# Shaping a minibinder to a helical surface

The surface our binder covered was mostly helical, with leucines, threonines, a proline and a phenylalanine interspersed with a few lysines. It belonged to a cardiolipin synthase N-terminal domain-containing protein from Planococcaceae.

Here was the target: MGKKKNDSSMVGKAVTVAETALTLYTLQDVAKQKDFKMGNKLIWTPIVTFGKFVGPAAYYMFGRKSK

And here was the starting minibinder, 91 residues long: MSKKEKKKLAKLIIFIIEFILDFIISVIVTGIMYEALLIDAENGDEEEVDKVVKKAQKEYLKYQIIKVNLIDDVEDALDDLIEELEEEEQN

Computed backbone of the complex, before any changes:
Amino acid sequence: MGKKKNDSSMVGKAVTVAETALTLYTLQDVAKQKDFKMGNKLIWTPIVTFGKFVGPAAYYMFGRKSK
Amino acid sequence: MSKKEKKKLAKLIIFIIEFILDFIISVIVTGIMYEALLIDAENGDEEEVDKVVKKAQKEYLKYQIIKVNLIDDVEDALDDLIEELEEEEQN
């Protein structure tokens, strides 16, 4: 399995850019919310900054008050 | 220790370093967002809250860039070390 070794640096940087953009957007969304389905701003902020893609996904599924 | 095993160890080291850096970044950004919460509770000045939220976003981006550069440097150093060790094993 040598397929990804030479190009993994570019792929890794692209993944990091996507993760960073998602977290930046999600931080703004967290900051705008007055109420949450679960938790609060103080709990969701470390989750979305530490959890990479999983953190924001969990926020939108379980934290954000939809509709 | 084989070359494959050395590379696995290097990846583990990189993972641990990134985990620590992500934790540090998360703590910093959470502290800034806590400040936004306090301002909102005190007098609800939306403009001031927005400034602090933008600060949190800027710090996150800044430290993400620093992290990427640091990880690249560590990865290169580990690759160089592995190649040096492989040359010594052949001699």

Every structure and binding effect we'll discuss was predicted by a model, and none was measured in an experiment.

Two binder helices formed the interface. The first lay across target P46, T49 and F50, while the second ran along target T16, T20 and L24. Each design added mutations to the best sequence so far, which I'll call the template. Residues are the binder's unless I label them as the target's.

## M33->A, Y60->L and L61->K

Judged against the starting template, M33->A, Y60->L and L61->K conferred greatly diminished predicted binding. M33 had rested on target A31 and T45, Y60 had spanned target T20, T23, L24 and T49, and L61 had only grazed target T20. The mutant could not be placed reliably. Lost hydrophobic bulk was a plausible cause, though no single mutation could be blamed.

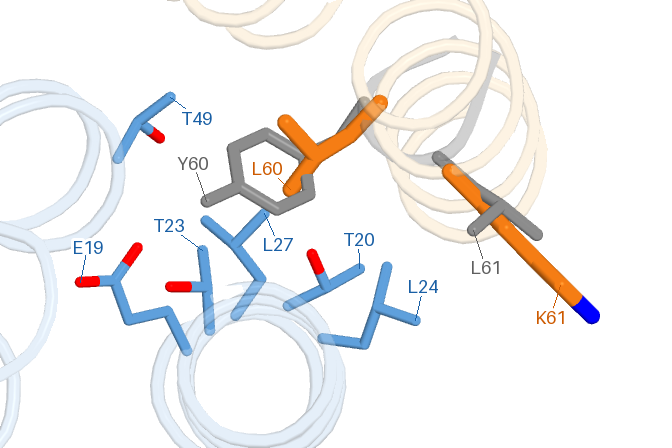
Y60->L and L61->K near target T20, T23, L24 and T49, with old side chains gray, new ones orange and target residues blue. Here and below, any dashes link polar atoms that lie close in one sampled model; a bond that most other predictions lack is treated as absent in the text.

## L61->V and Q64->E

Predicted affinity after L61->V and Q64->E stood below that of the template. V61 reached target L24, but E64 gave up glutamine's hydrogen bond to target T20 and put a negative charge beside target E19. Repulsion may have contributed, along with contacts lost elsewhere at target K13, T16 and T49.

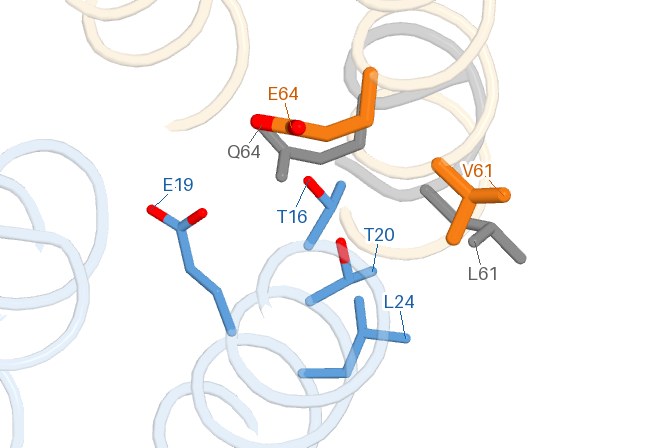
Q64->E and L61->V with target T16, E19, T20 and L24.

## S26->G, Q57->F and Y60->H

The modelled complex bearing S26->G, Q57->F and Y60->H was likely far looser than the template's. Glycine surrendered serine's hydrogen bonds to target T49 and the backbone of target P46. F57 spread over target L24, L27 and Q28 but lost a backbone hydrogen bond, and H60 no longer reached target T49. The added packing apparently could not cover those losses.

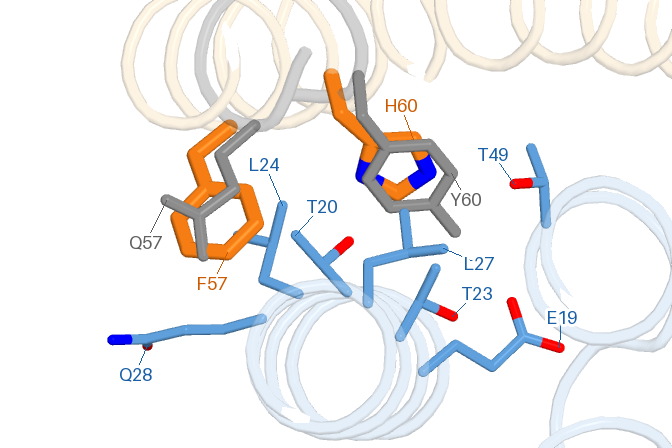
Y60->H and Q57->F with target T20, L24, L27, Q28 and T49.

## Q64->R

Here's what Q64->R did to this binder: it lowered predicted affinity. Arginine kept the hydrogen bond to target T20 and even added a salt bridge to target E19. However, it stopped packing against that threonine, and V68 came away from target T16. Perhaps close fit mattered more here than an extra charge pair.

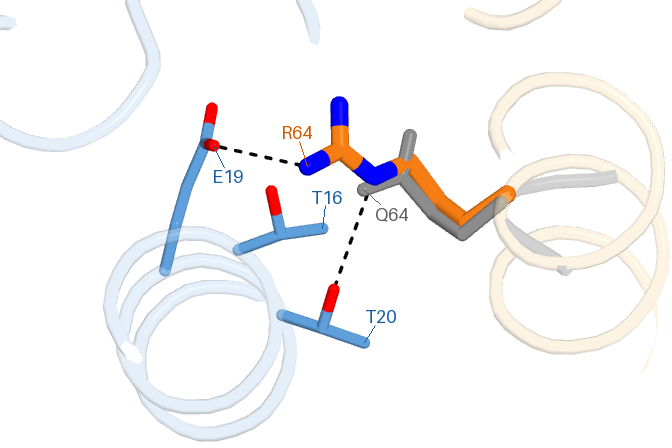
Q64->R beside target T16, E19 and T20.

## M33->R, L61->F and K67->L

Think of M33->R, L61->F and K67->L as a large downgrade to predicted binding. Leucine removed a positive charge that had sat near target K52, but arginine put one where methionine had nestled against target A31 and T45. Burying that charge could have been costly, although there was no dependable arrangement of the complex to confirm it.

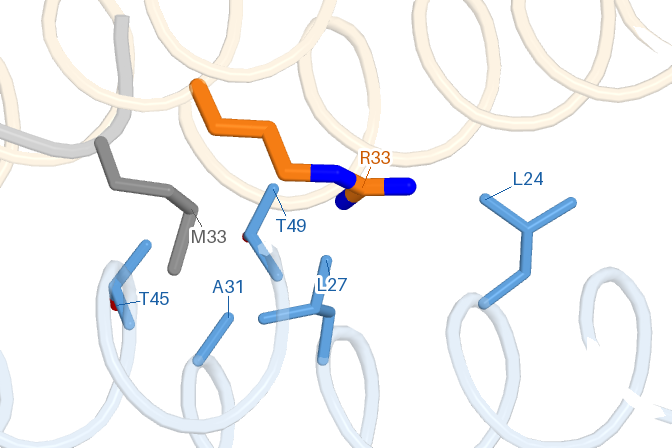
M33->R with target L27, A31, T45 and T49.

## D72->S

Against the template, D72->S conferred essentially no change in predicted binding. Aspartate had formed a salt bridge with target K13, whereas serine made no lasting contact. That bridge seemed to be worth little, as often happens when water competes for both charges. The starting sequence remained our template.

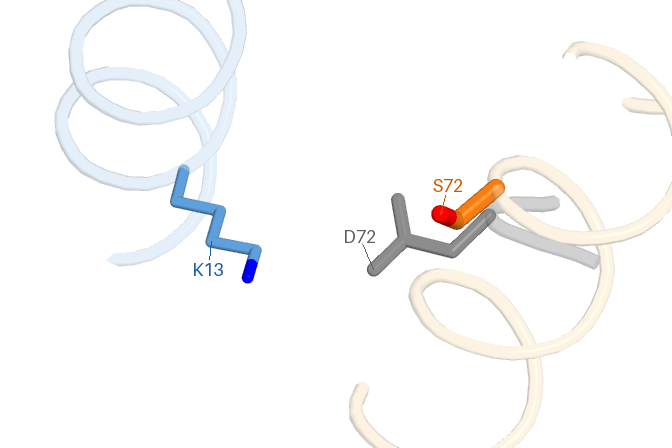
D72->S beside target K13.

## V29->I, Y60->H and V68->A

Computed affinity after V29->I, Y60->H and V68->A stood far below the template's. I29 preserved the contacts with target L27 and T49, but H60 again fell short of target T49, and A68 let go of target T16. S26 and Q64 also lost hydrogen bonds. Suspicion grew around replacing Y60, though that change was not isolated.

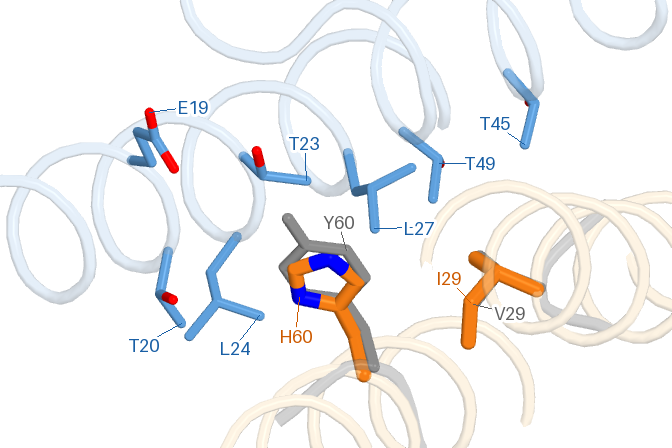
Y60->H and V29->I with target T20, T23, L24, L27 and T49.

## L61->I

The modelled complex bearing L61->I was likely about as tight as the template's. Where leucine had brushed target T20, isoleucine leaned on target L24. Packing grew along the first helix, while S26 lost its hydrogen bond to target T49 and Q64 its packing against target T20. Gains and losses may have cancelled, and the mutation was not kept.

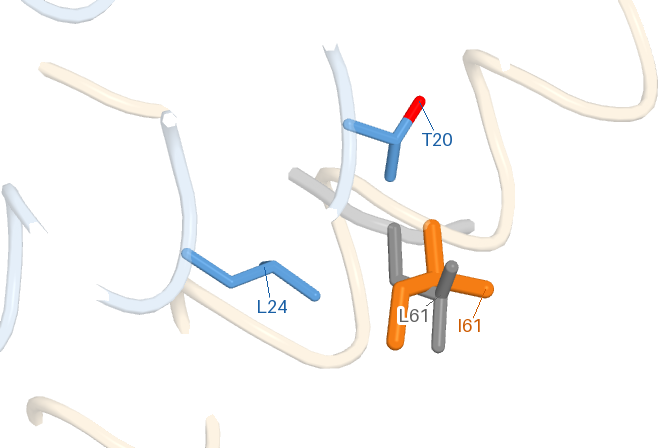
L61->I beside target T20 and L24.

## L61->V and D72->N

Here's what L61->V and D72->N did: they lowered predicted affinity. V61 again met target L24, and N72 exchanged the bridge to target K13 for a faint touch on target S9. D40 gained a bridge to target K41, but Q64 disengaged from target T20 and S26 lost its hydrogen bond to target T49. Those indirect losses may have outweighed the gains.

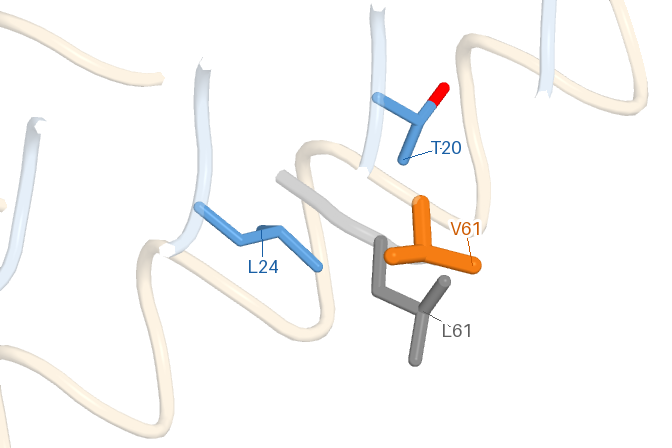
L61->V beside target T20 and L24.

## Y60->Q and D72->N

Think of Y60->Q and D72->N as a steep downgrade to computed binding. Glutamine held target T23 and L24 but abandoned target T20 and T49. N72 hydrogen-bonded to target S9 in place of the old salt bridge. Since that bridge had looked dispensable, losing the broad tyrosine ring was the likelier explanation.

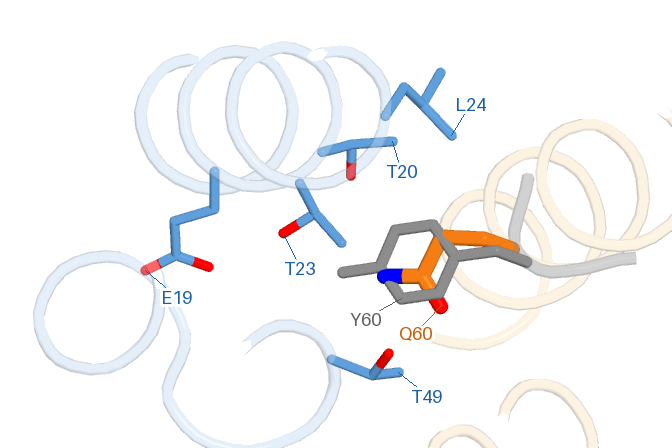
Y60->Q with target T20, T23, L24 and T49.

## F23->A

Judged against the template, F23->A conferred no appreciable change in predicted binding. Alanine still touched target F50, as phenylalanine had, suggesting that this position did not need an aromatic ring. We stayed with the starting sequence.

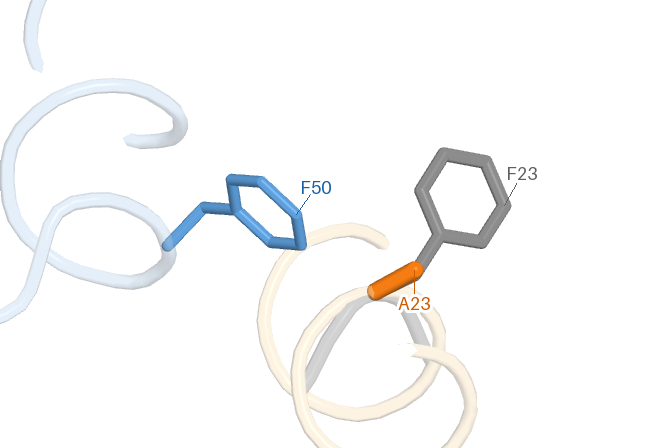
F23->A beside target F50.

## E47->K, Q57->M and V68->M

Predicted affinity after E47->K, Q57->M and V68->M stood above the template's. M57 lost the hydrogen bond to the backbone of target L24 but lay against both that leucine and target Q28. M68 kept target T16 and extended to target K13. Position 47 made no stable contact before or after. Flexible, nonpolar methionines plausibly moulded to this surface, but the credit belonged to the trio, and all three entered the template.

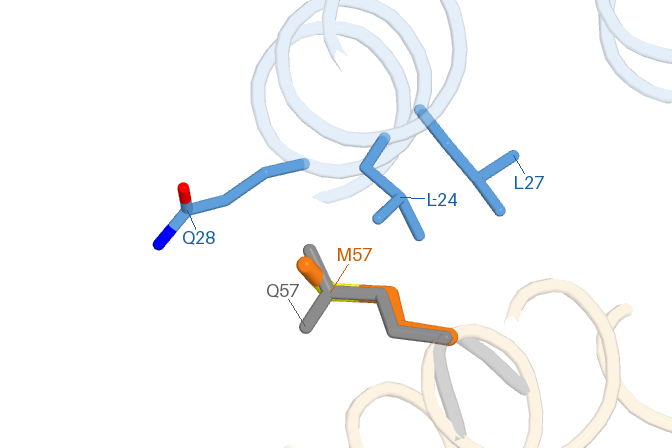
Q57->M with target L24, L27 and Q28.

## Y63->L

The modelled complex bearing Y63->L was likely tighter than the new template's. Neither side chain held on to the target, so direct contact could not explain the gain. Elsewhere, S26 and Y34 gained hydrogen bonds to the backbone of target T49 and L42, respectively, and V27 met target F50. Meanwhile, F19 and D22 left that ring, and E18 lost its bridge to target K52. L63 was carried forward.

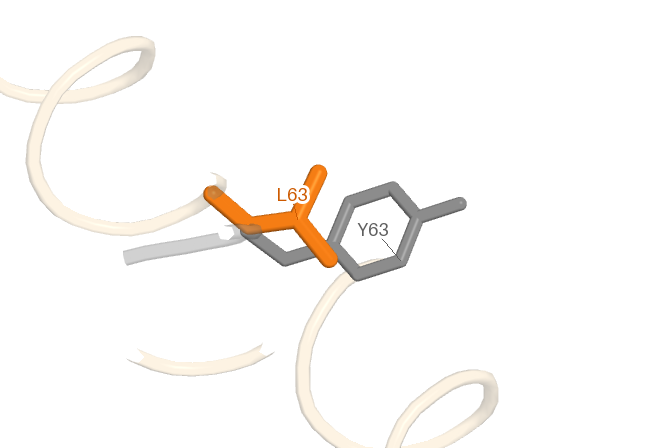
Y63->L, with no target residue near enough to be drawn.

## F23->L and K67->W

Here's what F23->L and K67->W did: they sharply lowered predicted affinity. L23 still met target F50. W67 removed the like-charge pairing with target K52 but found no lasting contact, while packing was lost between M57 and target Q28 and between Q64 and target T20. With alanine tolerated earlier at position 23, the bulky tryptophan was the more natural suspect.

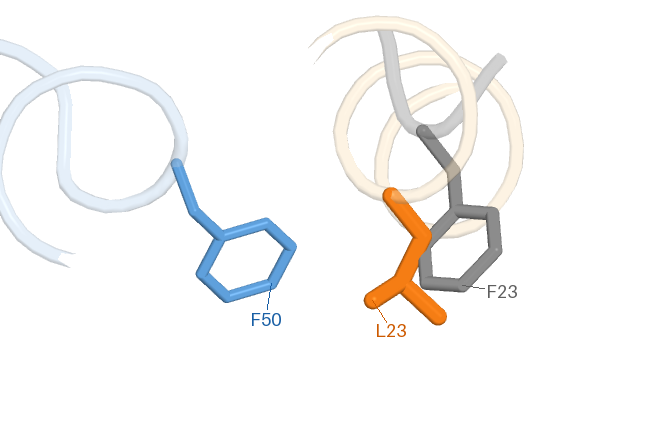
F23->L beside target F50.

## L37->Y and D72->E

Think of L37->Y and D72->E as roughly neutral for predicted binding. Leucine had touched target K41 and L42; tyrosine covered target A31, K41 and T45 and hydrogen-bonded to that threonine. E72 lost the bridge to target K13, and contacts around target F50 reshuffled. The richer tyrosine contacts brought no clear net benefit, so the template stood.

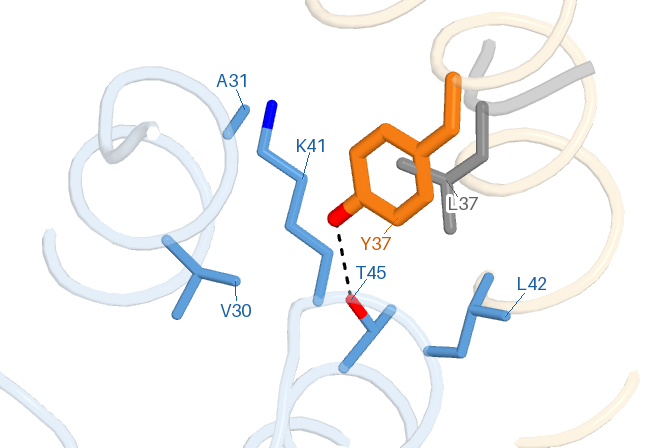
L37->Y with target A31, K41, L42 and T45.

## D22->S, L61->H and D72->E

Against the template, D22->S, L61->H and D72->E conferred much weaker predicted binding. S22 touched target F50 but lost aspartate's salt bridge to target K52, although E18 gained one. H61 only skimmed the target, much like leucine, and E72 kept the bridge to target K13. Losing the charge at position 22 was one possible cause, but it was never tested alone.

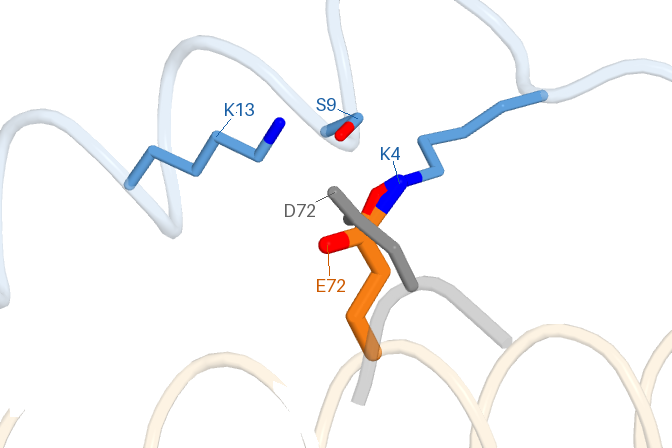
D72->E with target K4, S9 and K13.

## T30->V and L37->Y

Expected affinity after T30->V and L37->Y stood above the template's. Valine, with a methyl in place of threonine's hydroxyl, broadened a contact with target P46 to include target T45 and T49. Y37 again reached target A31 and hydrogen-bonded to target T45. Because the earlier design containing Y37 had been neutral, valine plausibly helped, alone or together with tyrosine. Both joined the template.

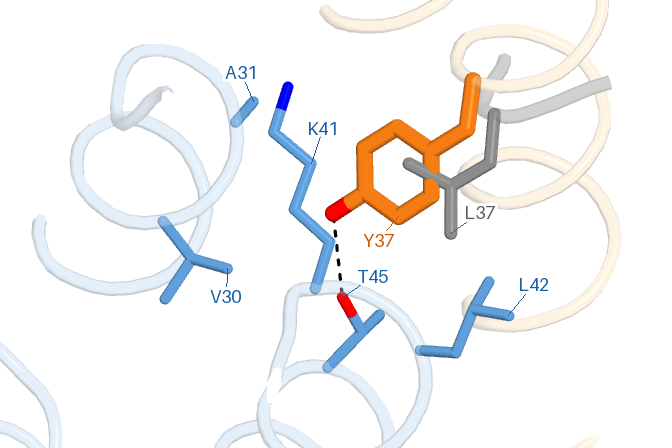
L37->Y among target A31, K41, L42 and T45.

## L61->N

The modelled complex bearing L61->N was likely no different in strength from the template's. Leucine had grazed target T20, and asparagine merely grazed target T20 and L24. Such a peripheral position apparently had room for a small polar group. The template kept L61.

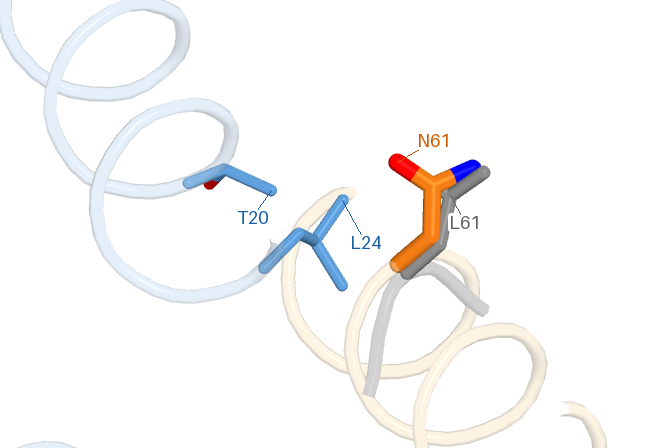
L61->N beside target T20 and L24.

## E47->K, Q57->M, V68->M, Y63->L, T30->V and L37->Y together

The best design overall carried these six mutations and was predicted to bind far better than the start, with a confidently modelled interface.

Its sequence was: MSKKEKKKLAKLIIFIIEFILDFIISVIVVGIMYEAYLIDAENGDEKEVDKVVKKAMKEYLKLQIIKMNLIDDVEDALDDLIEELEEEEQN

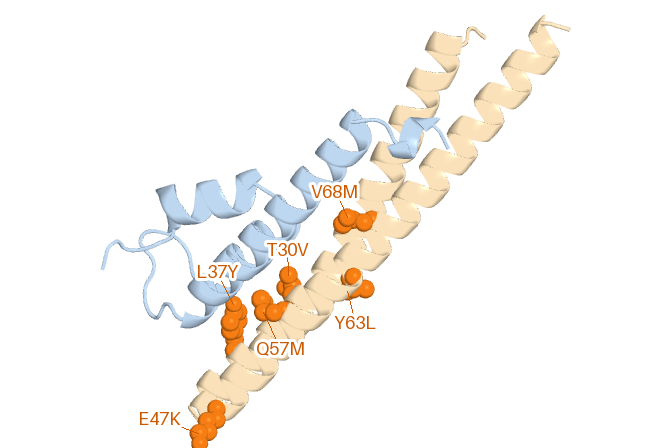
The whole final complex, with the target pale blue, the binder pale orange and side chains that differ from the start as orange spheres.

So what did this target want from a binder? The predictions favored broad, largely nonpolar coverage of its leucines and threonines. On the second helix, that meant tyrosine at 60, spanning target T20, T23, L24 and T49, with flexible methionines at 57 and 68, which arrived alongside K47. Neutral glutamine suited position 64, against target T20, and leucine beat tyrosine at 63 without any steady target contact.

On the first helix, the predictions favored valine at 30, methionine at 33 and tyrosine at 37, gathered around target T45. They were also consistent with keeping a small serine at 26, against target F50, and an acid at 22, facing target K52. Positions 23, 61 and 72 tolerated the single mutations tried there.

As for what to avoid, the predictions argued against either charge at 64, even when it made a salt bridge. Designs containing S22, G26 or W67 fared far worse, as did every design that replaced M33 or Y60. Those mutations always came with others, so the case against each remained an inference, best supported for the loss of Y60.